# Mutating a nanobody against KhpA

The target is the bacterial RNA-binding protein KhpA, possibly just one domain of it: MRDLVAMMARGIVDRPDAVRVDIIEPGTDALLELSVDPDDLGHVIGRQGRTARALRQALGAAAAKQDRQAGLEIAD

The starting nanobody is: QLQLVESGGGLVQAGGSLRLSCTASGSTHGMGWFRQGPGKEREFVAVIRVGDDFIYYVDSVKGRFTISRDNAKNTLYLQMNSLKSEDTAVYYCAAVAEDSHKKLYWGKGTRVTVSS

Predicted structure:
Amino acid sequence: MRDLVAMMARGIVDRPDAVRVDIIEPGTDALLELSVDPDDLGHVIGRQGRTARALRQALGAAAAKQDRQAGLEIAD
Amino acid sequence: QLQLVESGGGLVQAGGSLRLSCTASGSTHGMGWFRQGPGKEREFVAVIRVGDDFIYYVDSVKGRFTISRDNAKNTLYLQMNSLKSEDTAVYYCAAVAEDSHKKLYWGKGTRVTVSS
């Protein structure tokens, strides 16, 4: 799950080396946090939040495949 | 160093179909397609993960695009059906090398133009 979010985020930012994904809460209802360079926050959120929604939906689908749930926080 | 070569772009009328290909020079852990339309930021289209065959599509292409992979050829495909003018973009293949999962490698892109 963490690798998926990192891959997607690195694909849309200008500074992929600053991308980090941390597990805030582990378990069957996990919470992950995405960190990017501050100048890349707009790329990660996207117009009308469309990119952030895609990241959360992809994470949720990957978690559901393993009978889990996972949320994503975008650090600002 | 992983190299990616895309092909299959072109000019097509709305409602038409195209198939994009991307061949990787080595083994990959995950691959995906991104696109950048005129005057727009790069956006995610679809991703496939090799190990568990996980596939995800952005909502705007779900049901119209199909991502697939030929592991023997290290080749990623994107079948694009029911194309719309909004799909006009340069399409980029991206991959994570099997032995260096923290670095994302890019192809040079292949242009897709959908005329109405």

The site is mostly helical. KhpA offers nonpolar surface at Leu4, Met7, Met8, Gly11, Ile12, Ala58, Ala61 and Ala62, along with polar Asp3, Arg10, His43, Gln57 and Lys65. All structures and binding outcomes here are computed, not measured.

Numbering runs sequentially along each chain, with no antibody scheme. Mutations are always in the nanobody, and each variant is built from and compared with the incumbent, the best design so far.

## Variant 1

This has tyrosine in place of Phe54, which rests against KhpA's Leu4, Ala61 and Ala62, and threonine in place of Ile55, which has no lasting contact. In the prediction, the pair seems to hurt binding. No reliable pose emerges, and the two effects can't be separated.

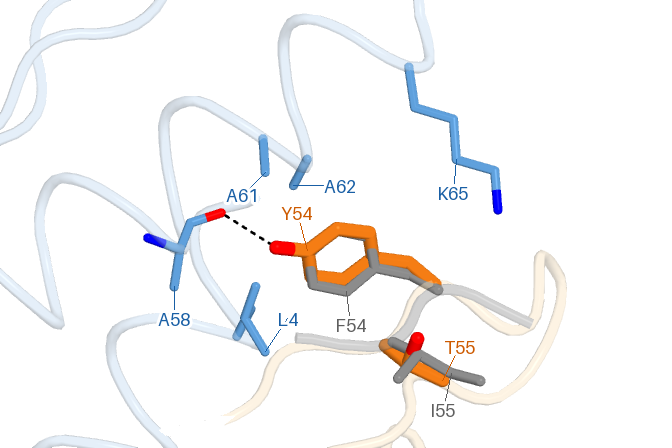
Tyrosine in place of Phe54 and threonine in place of Ile55, with old side chains gray, new ones orange, and target residues, including Leu4, Ala61 and Ala62, blue. Here and below, any dashes link polar atoms that lie close in one sampled model; the text counts only contacts that most of the models share.

## Variant 2

Lysine goes in place of Gly32, which grazes target Met7. Per the model, binding moves sharply downward, and the nanobody can't be placed with confidence. My inference is that a long, charged side chain has no room beside that methionine.

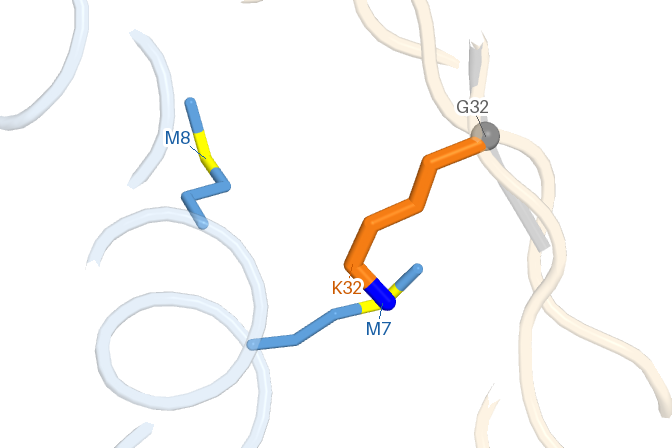
Lysine in place of Gly32, laid onto the earlier design's pose, with target Met7 and Met8.

## Variant 3

Aspartate goes in place of Ser100, which makes no consistent contact with KhpA. With this mutation, the nanobody is predicted to bind about equally well. The aspartate finds no partner either, which probably explains why.

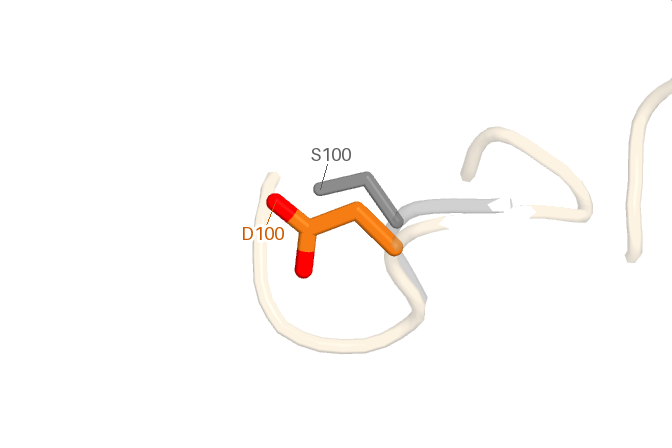
Aspartate in place of Ser100, with no target residue near enough to draw.

## Variant 4

Here we have glutamate in place of Arg49, which brushes target Met1, Leu4 and Ala62. In a word, the prediction is neutral. Glutamate lies against Leu4 and hydrogen-bonds to its backbone, so a new hydrogen bond need not mean a gain.

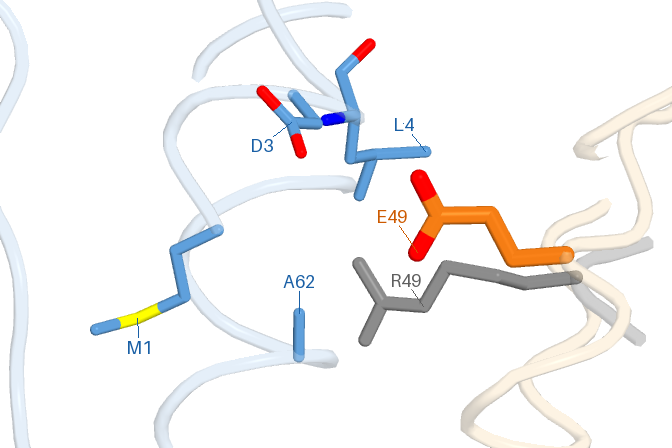
Glutamate in place of Arg49, with target Met1, Asp3, Leu4 and Ala62.

## Variant 5

This combines tyrosine in place of His29, which skims target Asp3, with proline in place of Lys102, which skims target Arg10. The pair probably impairs binding, going by the model. The pose is uncertain; proline may constrain its loop badly, but the tyrosine could equally be responsible.

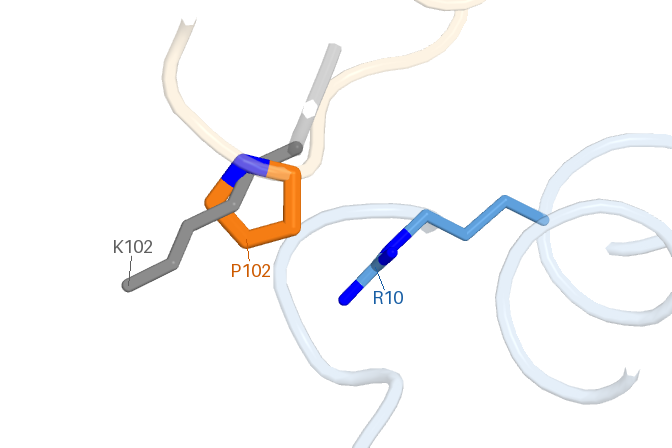
Proline in place of Lys102, with target Arg10.

## Variant 6

Tyrosine in place of Phe54 now accompanies proline in place of Lys102. The phenylalanine contacts target Leu4, Ala61 and Ala62, while the lysine just reaches target Arg10. This seems to hurt predicted binding badly. There is no trustworthy pose to explain it, and either mutation or both could contribute.

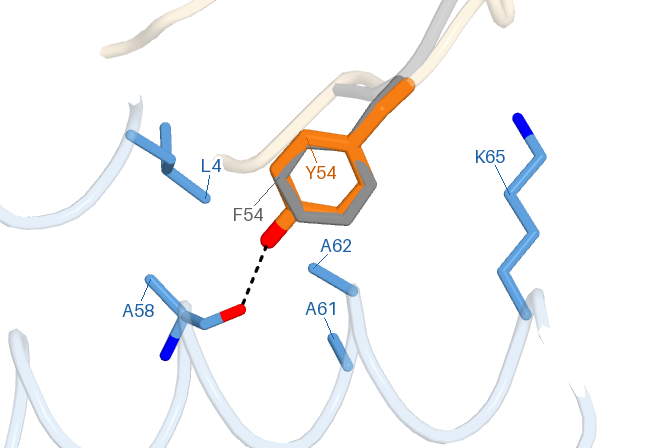
Tyrosine in place of Phe54, with target Leu4, Ala58, Ala61, Ala62 and Lys65.

## Variant 7

Glycine goes in place of Asp53, which lightly touches target Lys65. Modelled binding moves neither up nor down to speak of. Glycine keeps the faint contact, suggesting that the aspartate's charge does little here.

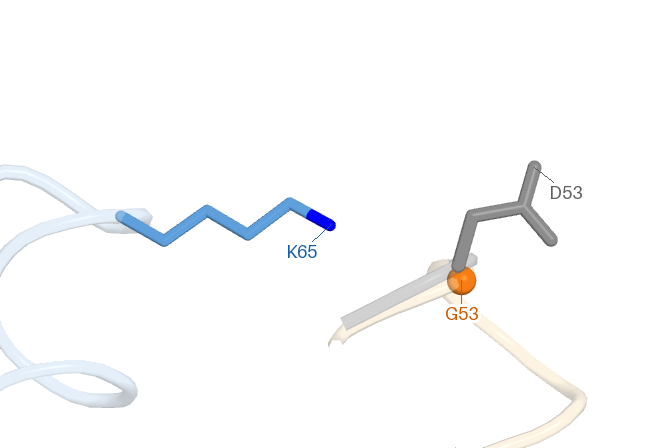
Glycine in place of Asp53, with target Lys65.

## Variant 8

Take phenylalanine in place of Met31, which is in marginal contact with target Met7. If we make this mutation, binding is expected to stay about the same. The ring gets no more hold on Met7. Elsewhere, binder Phe54 gains contact with target Lys65 and binder His101 gains a backbone hydrogen bond with target Arg10, without evident benefit.

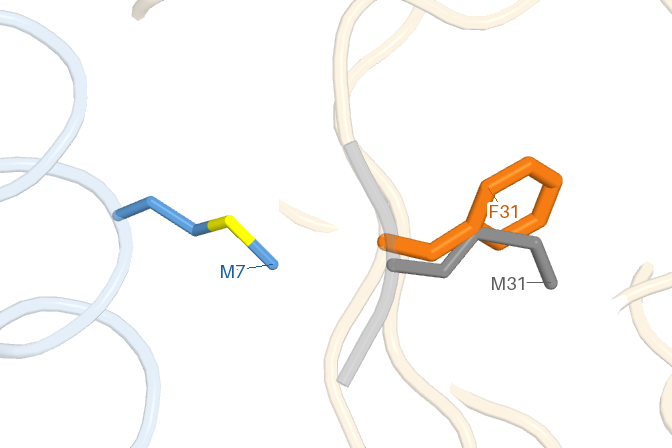
Phenylalanine in place of Met31, with target Met7.

## Variant 9

Alanine goes in place of Val96, which sits against target Met7. My word for the computed result is neutral. Alanine loses that contact, while binder Phe54 picks up target Lys65. Either the valine contributes little or the changes offset each other.

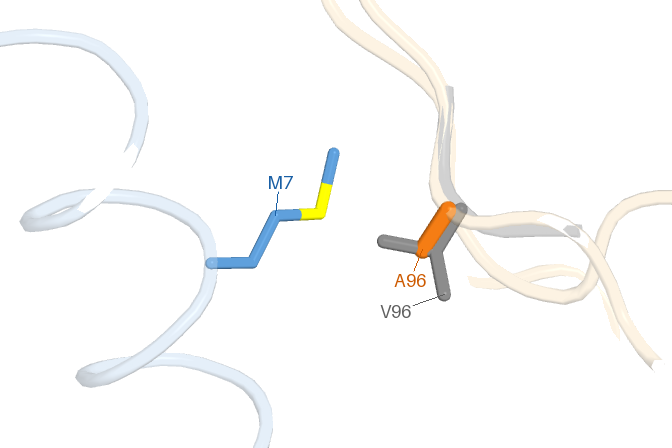
Alanine in place of Val96, with target Met7.

## Variant 10

Here tyrosine in place of Phe54 comes alone, altering the ring that meets target Leu4, Ala61 and Ala62. By the prediction, it probably impairs binding, and no dependable pose results. Tyrosine adds only a hydroxyl, which I suspect is crowded or poorly paired on this nonpolar patch. That could account for variant 1, and it suggests that proline adds to the larger loss in variant 6.

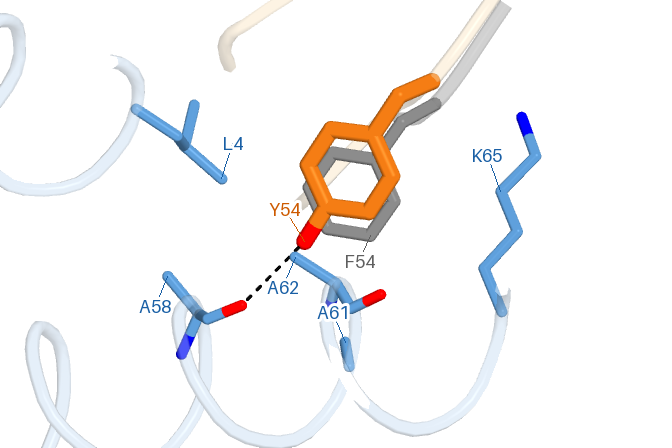
Tyrosine in place of Phe54, with target Leu4, Ala61, Ala62 and their neighbors.

## Variant 11

Lysine goes in place of Met31, at the fringe of target Met7. This seems not to matter for predicted binding. Lysine also just grazes Met7. Since both a ring and a charge are tolerated, this side chain probably lies largely outside the interface.

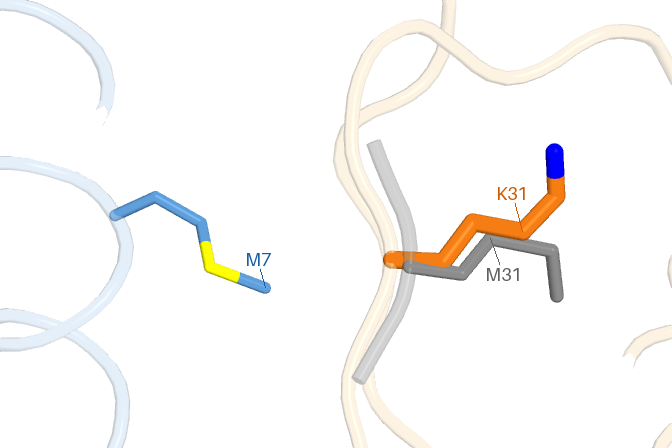
Lysine in place of Met31, with target Met7.

## Variant 12

This has tyrosine in place of both Phe54, which covers target Leu4, Ala61 and Ala62, and Leu104, which leans on target Met7 and Arg10. Per the model, binding drops below the incumbent's, and the pose is unresolved. The mutation at 54 is harmful alone, so we learn little about 104.

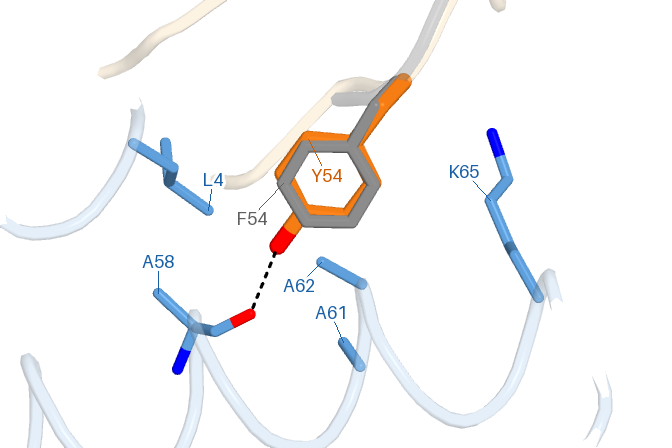
Tyrosine in place of Phe54, with target residues including Leu4, Ala61 and Ala62.

## Variant 13

Tryptophan goes in place of Asp53, which brushes target Lys65, and threonine in place of Tyr56, which hydrogen-bonds to target Gln57 and lies against it and Ala58. With both made, the nanobody is predicted to bind worse. No convincing pose is found. Threonine may be too short to replace the tyrosine's contacts, though the bulky tryptophan remains a suspect.

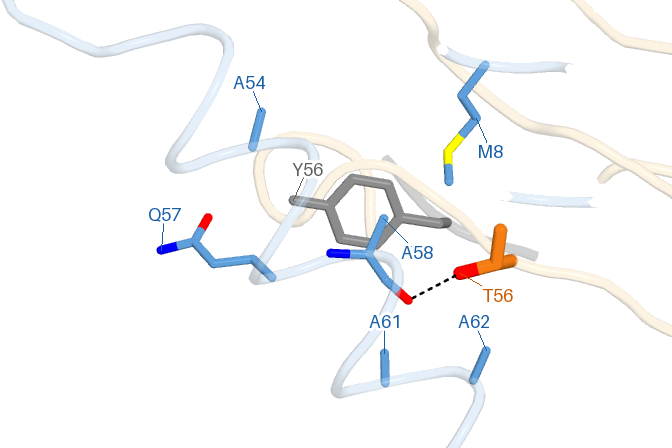
Threonine in place of Tyr56, with target residues including Gln57 and Ala58.

## Variant 14

Now it's methionine in place of Asp53, which just reaches target Lys65. Summed up in a word, the prediction is neutral. The contact with Lys65 stays slight. Target Asp3 gains a hydrogen bond from binder His29 and a salt bridge from binder Arg49, so the contacts don't explain the flat result.

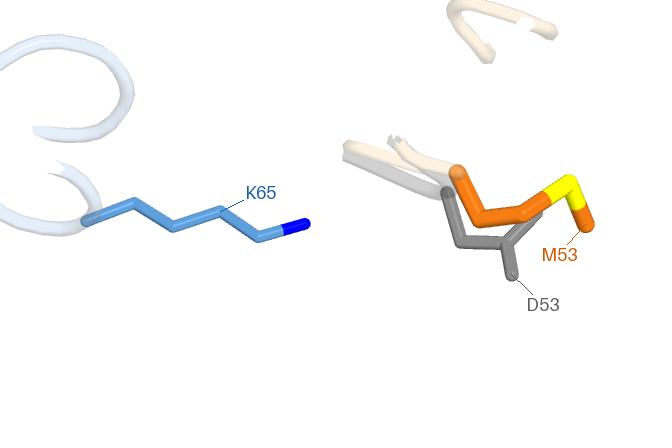
Methionine in place of Asp53, with target Lys65.

## Variant 15

Methionine goes in place of Phe54, the ring on target Leu4, Ala61 and Ala62. The model says this probably impairs binding, and it offers no reliable pose. Methionine is nonpolar too, so I infer that the patch favors phenylalanine's flat, rigid shape as well as its greasiness.

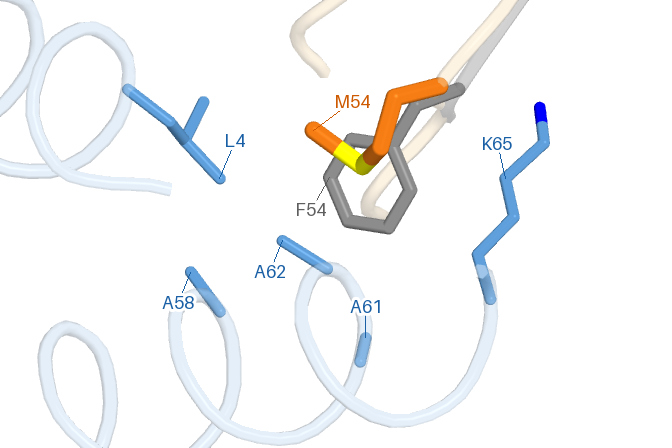
Methionine in place of Phe54, with target Leu4, Ala58, Ala61, Ala62 and Lys65.

## Variant 16

This puts alanine in place of Gly30, which skims target Met7. It seems to make little difference to computed binding. The new methyl settles against Met7 and binder Phe54 reaches target Lys65, but perhaps too little surface is buried to matter.

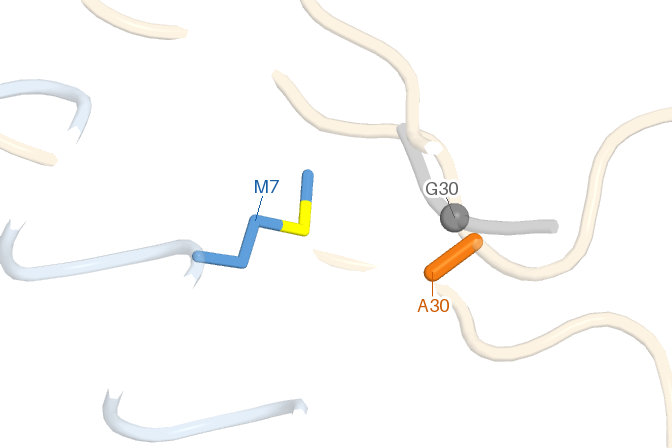
Alanine in place of Gly30, with target Met7.

## Variant 17

This puts leucine in place of Gly30, which skims target Met7. Per the model, binding moves sharply upward, and this variant becomes the incumbent.

Leucine presses against target Asp3 and Met7. Binder His29 now lies against Asp3 and hydrogen-bonds to it, and binder Arg49 forms a salt bridge with it, while binder Asp52 loses its backbone hydrogen bond with target Lys65. The same polar links to Asp3 appear in variant 14 without benefit. The likelier explanation is therefore leucine's bulk, filling space that glycine and alanine leave open.

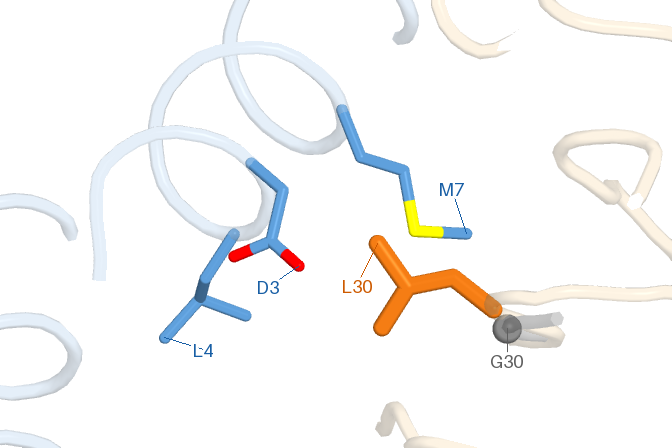
Leucine in place of Gly30, with target Asp3, Leu4 and Met7.

## Variant 18

Keeping Leu30, this adds asparagine in place of Asp52 and methionine in place of Phe54. In the incumbent, the aspartate grazes target Lys65, and the ring covers target Leu4, Ala61, Ala62 and Lys65. If both mutations are made, the nanobody is expected to bind worse.

Asparagine still grazes Lys65, but methionine holds only Leu4. Binder Tyr56 trades target Ala61 for contact with Met8 and a hydrogen bond to the backbone of Ala54. Lost coverage at position 54 is the likely cause, consistent with variant 15.

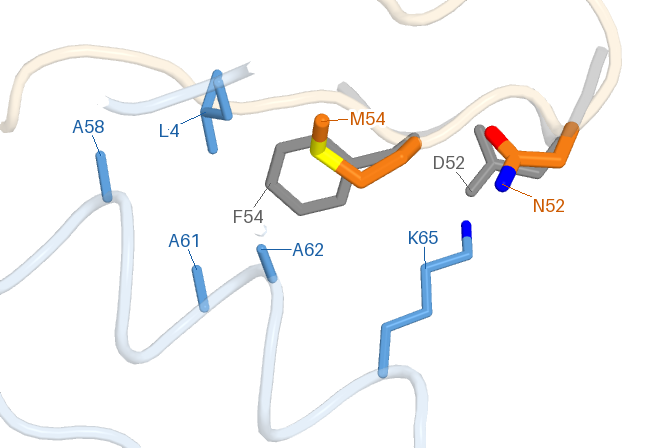
Methionine in place of Phe54 and asparagine in place of Asp52, with target residues including Leu4, Ala61, Ala62 and Lys65.

## Variant 19

Again keeping Leu30, this adds arginine in place of His101, which has a backbone hydrogen bond with target Arg10, and aspartate in place of Lys102, which brushes the same residue. In a word, the prediction is better, and both mutations are kept.

Arginine forms a salt bridge with target Asp3, while binder Arg49 loses its own. Aspartate touches Arg10 only lightly, and binder Glu41 gains packing against target His43. Both new charges plausibly complement the nearby target charges, but neither mutation is tested alone.

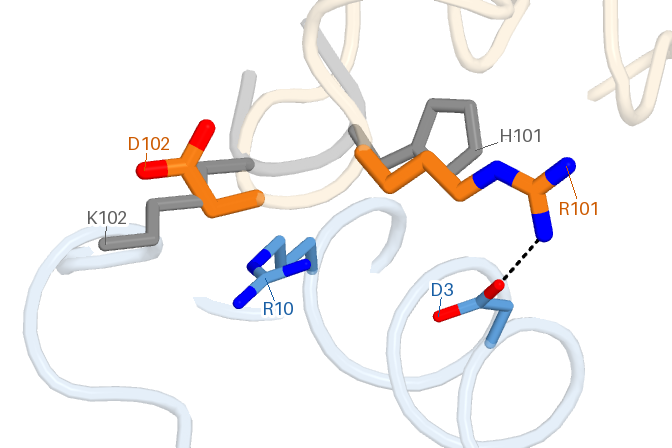
Arginine in place of His101 and aspartate in place of Lys102, with target Asp3 and Arg10.

## What KhpA wants from a binder

The best design carries Leu30, Arg101 and Asp102, has a confidently modelled interface, and is predicted to bind far better than the start: QLQLVESGGGLVQAGGSLRLSCTASGSTHLMGWFRQGPGKEREFVAVIRVGDDFIYYVDSVKGRFTISRDNAKNTLYLQMNSLKSEDTAVYYCAAVAEDSRDKLYWGKGTRVTVSS

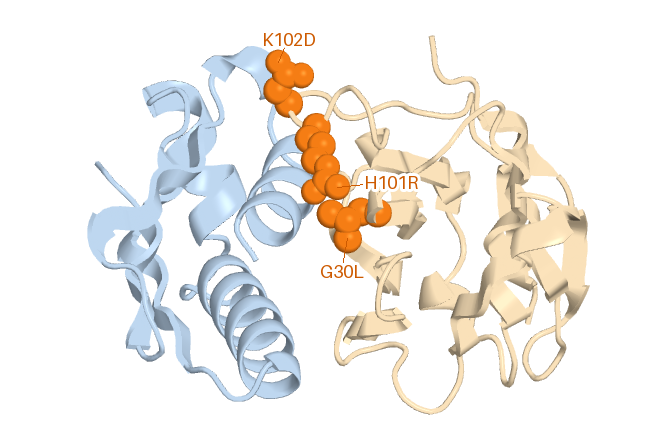
The final complex, with KhpA pale blue, the nanobody pale orange, and side chains that differ from the start as orange spheres.

The predictions favor nonpolar side chains that fit closely. The clearest cases are leucine at binder position 30, against target Asp3 and Met7, and phenylalanine at 54, across target Leu4, Ala61, Ala62 and Lys65. Binder Phe34, Phe44, Val47, Leu104 and Trp106 cover the target helix from Leu4 to Ile12, and binder Tyr56 engages target Gln57, though none of these is mutated alone.

Around that core, the predictions favor Arg101 and Asp102 as a pair, near target Asp3 and Arg10 respectively. Binder positions 31, 49, 53, 96 and 100 tolerate the single mutations tried, without gain. The model argues against lysine at 32, tyrosine or methionine at 54 and, less certainly, proline at 102.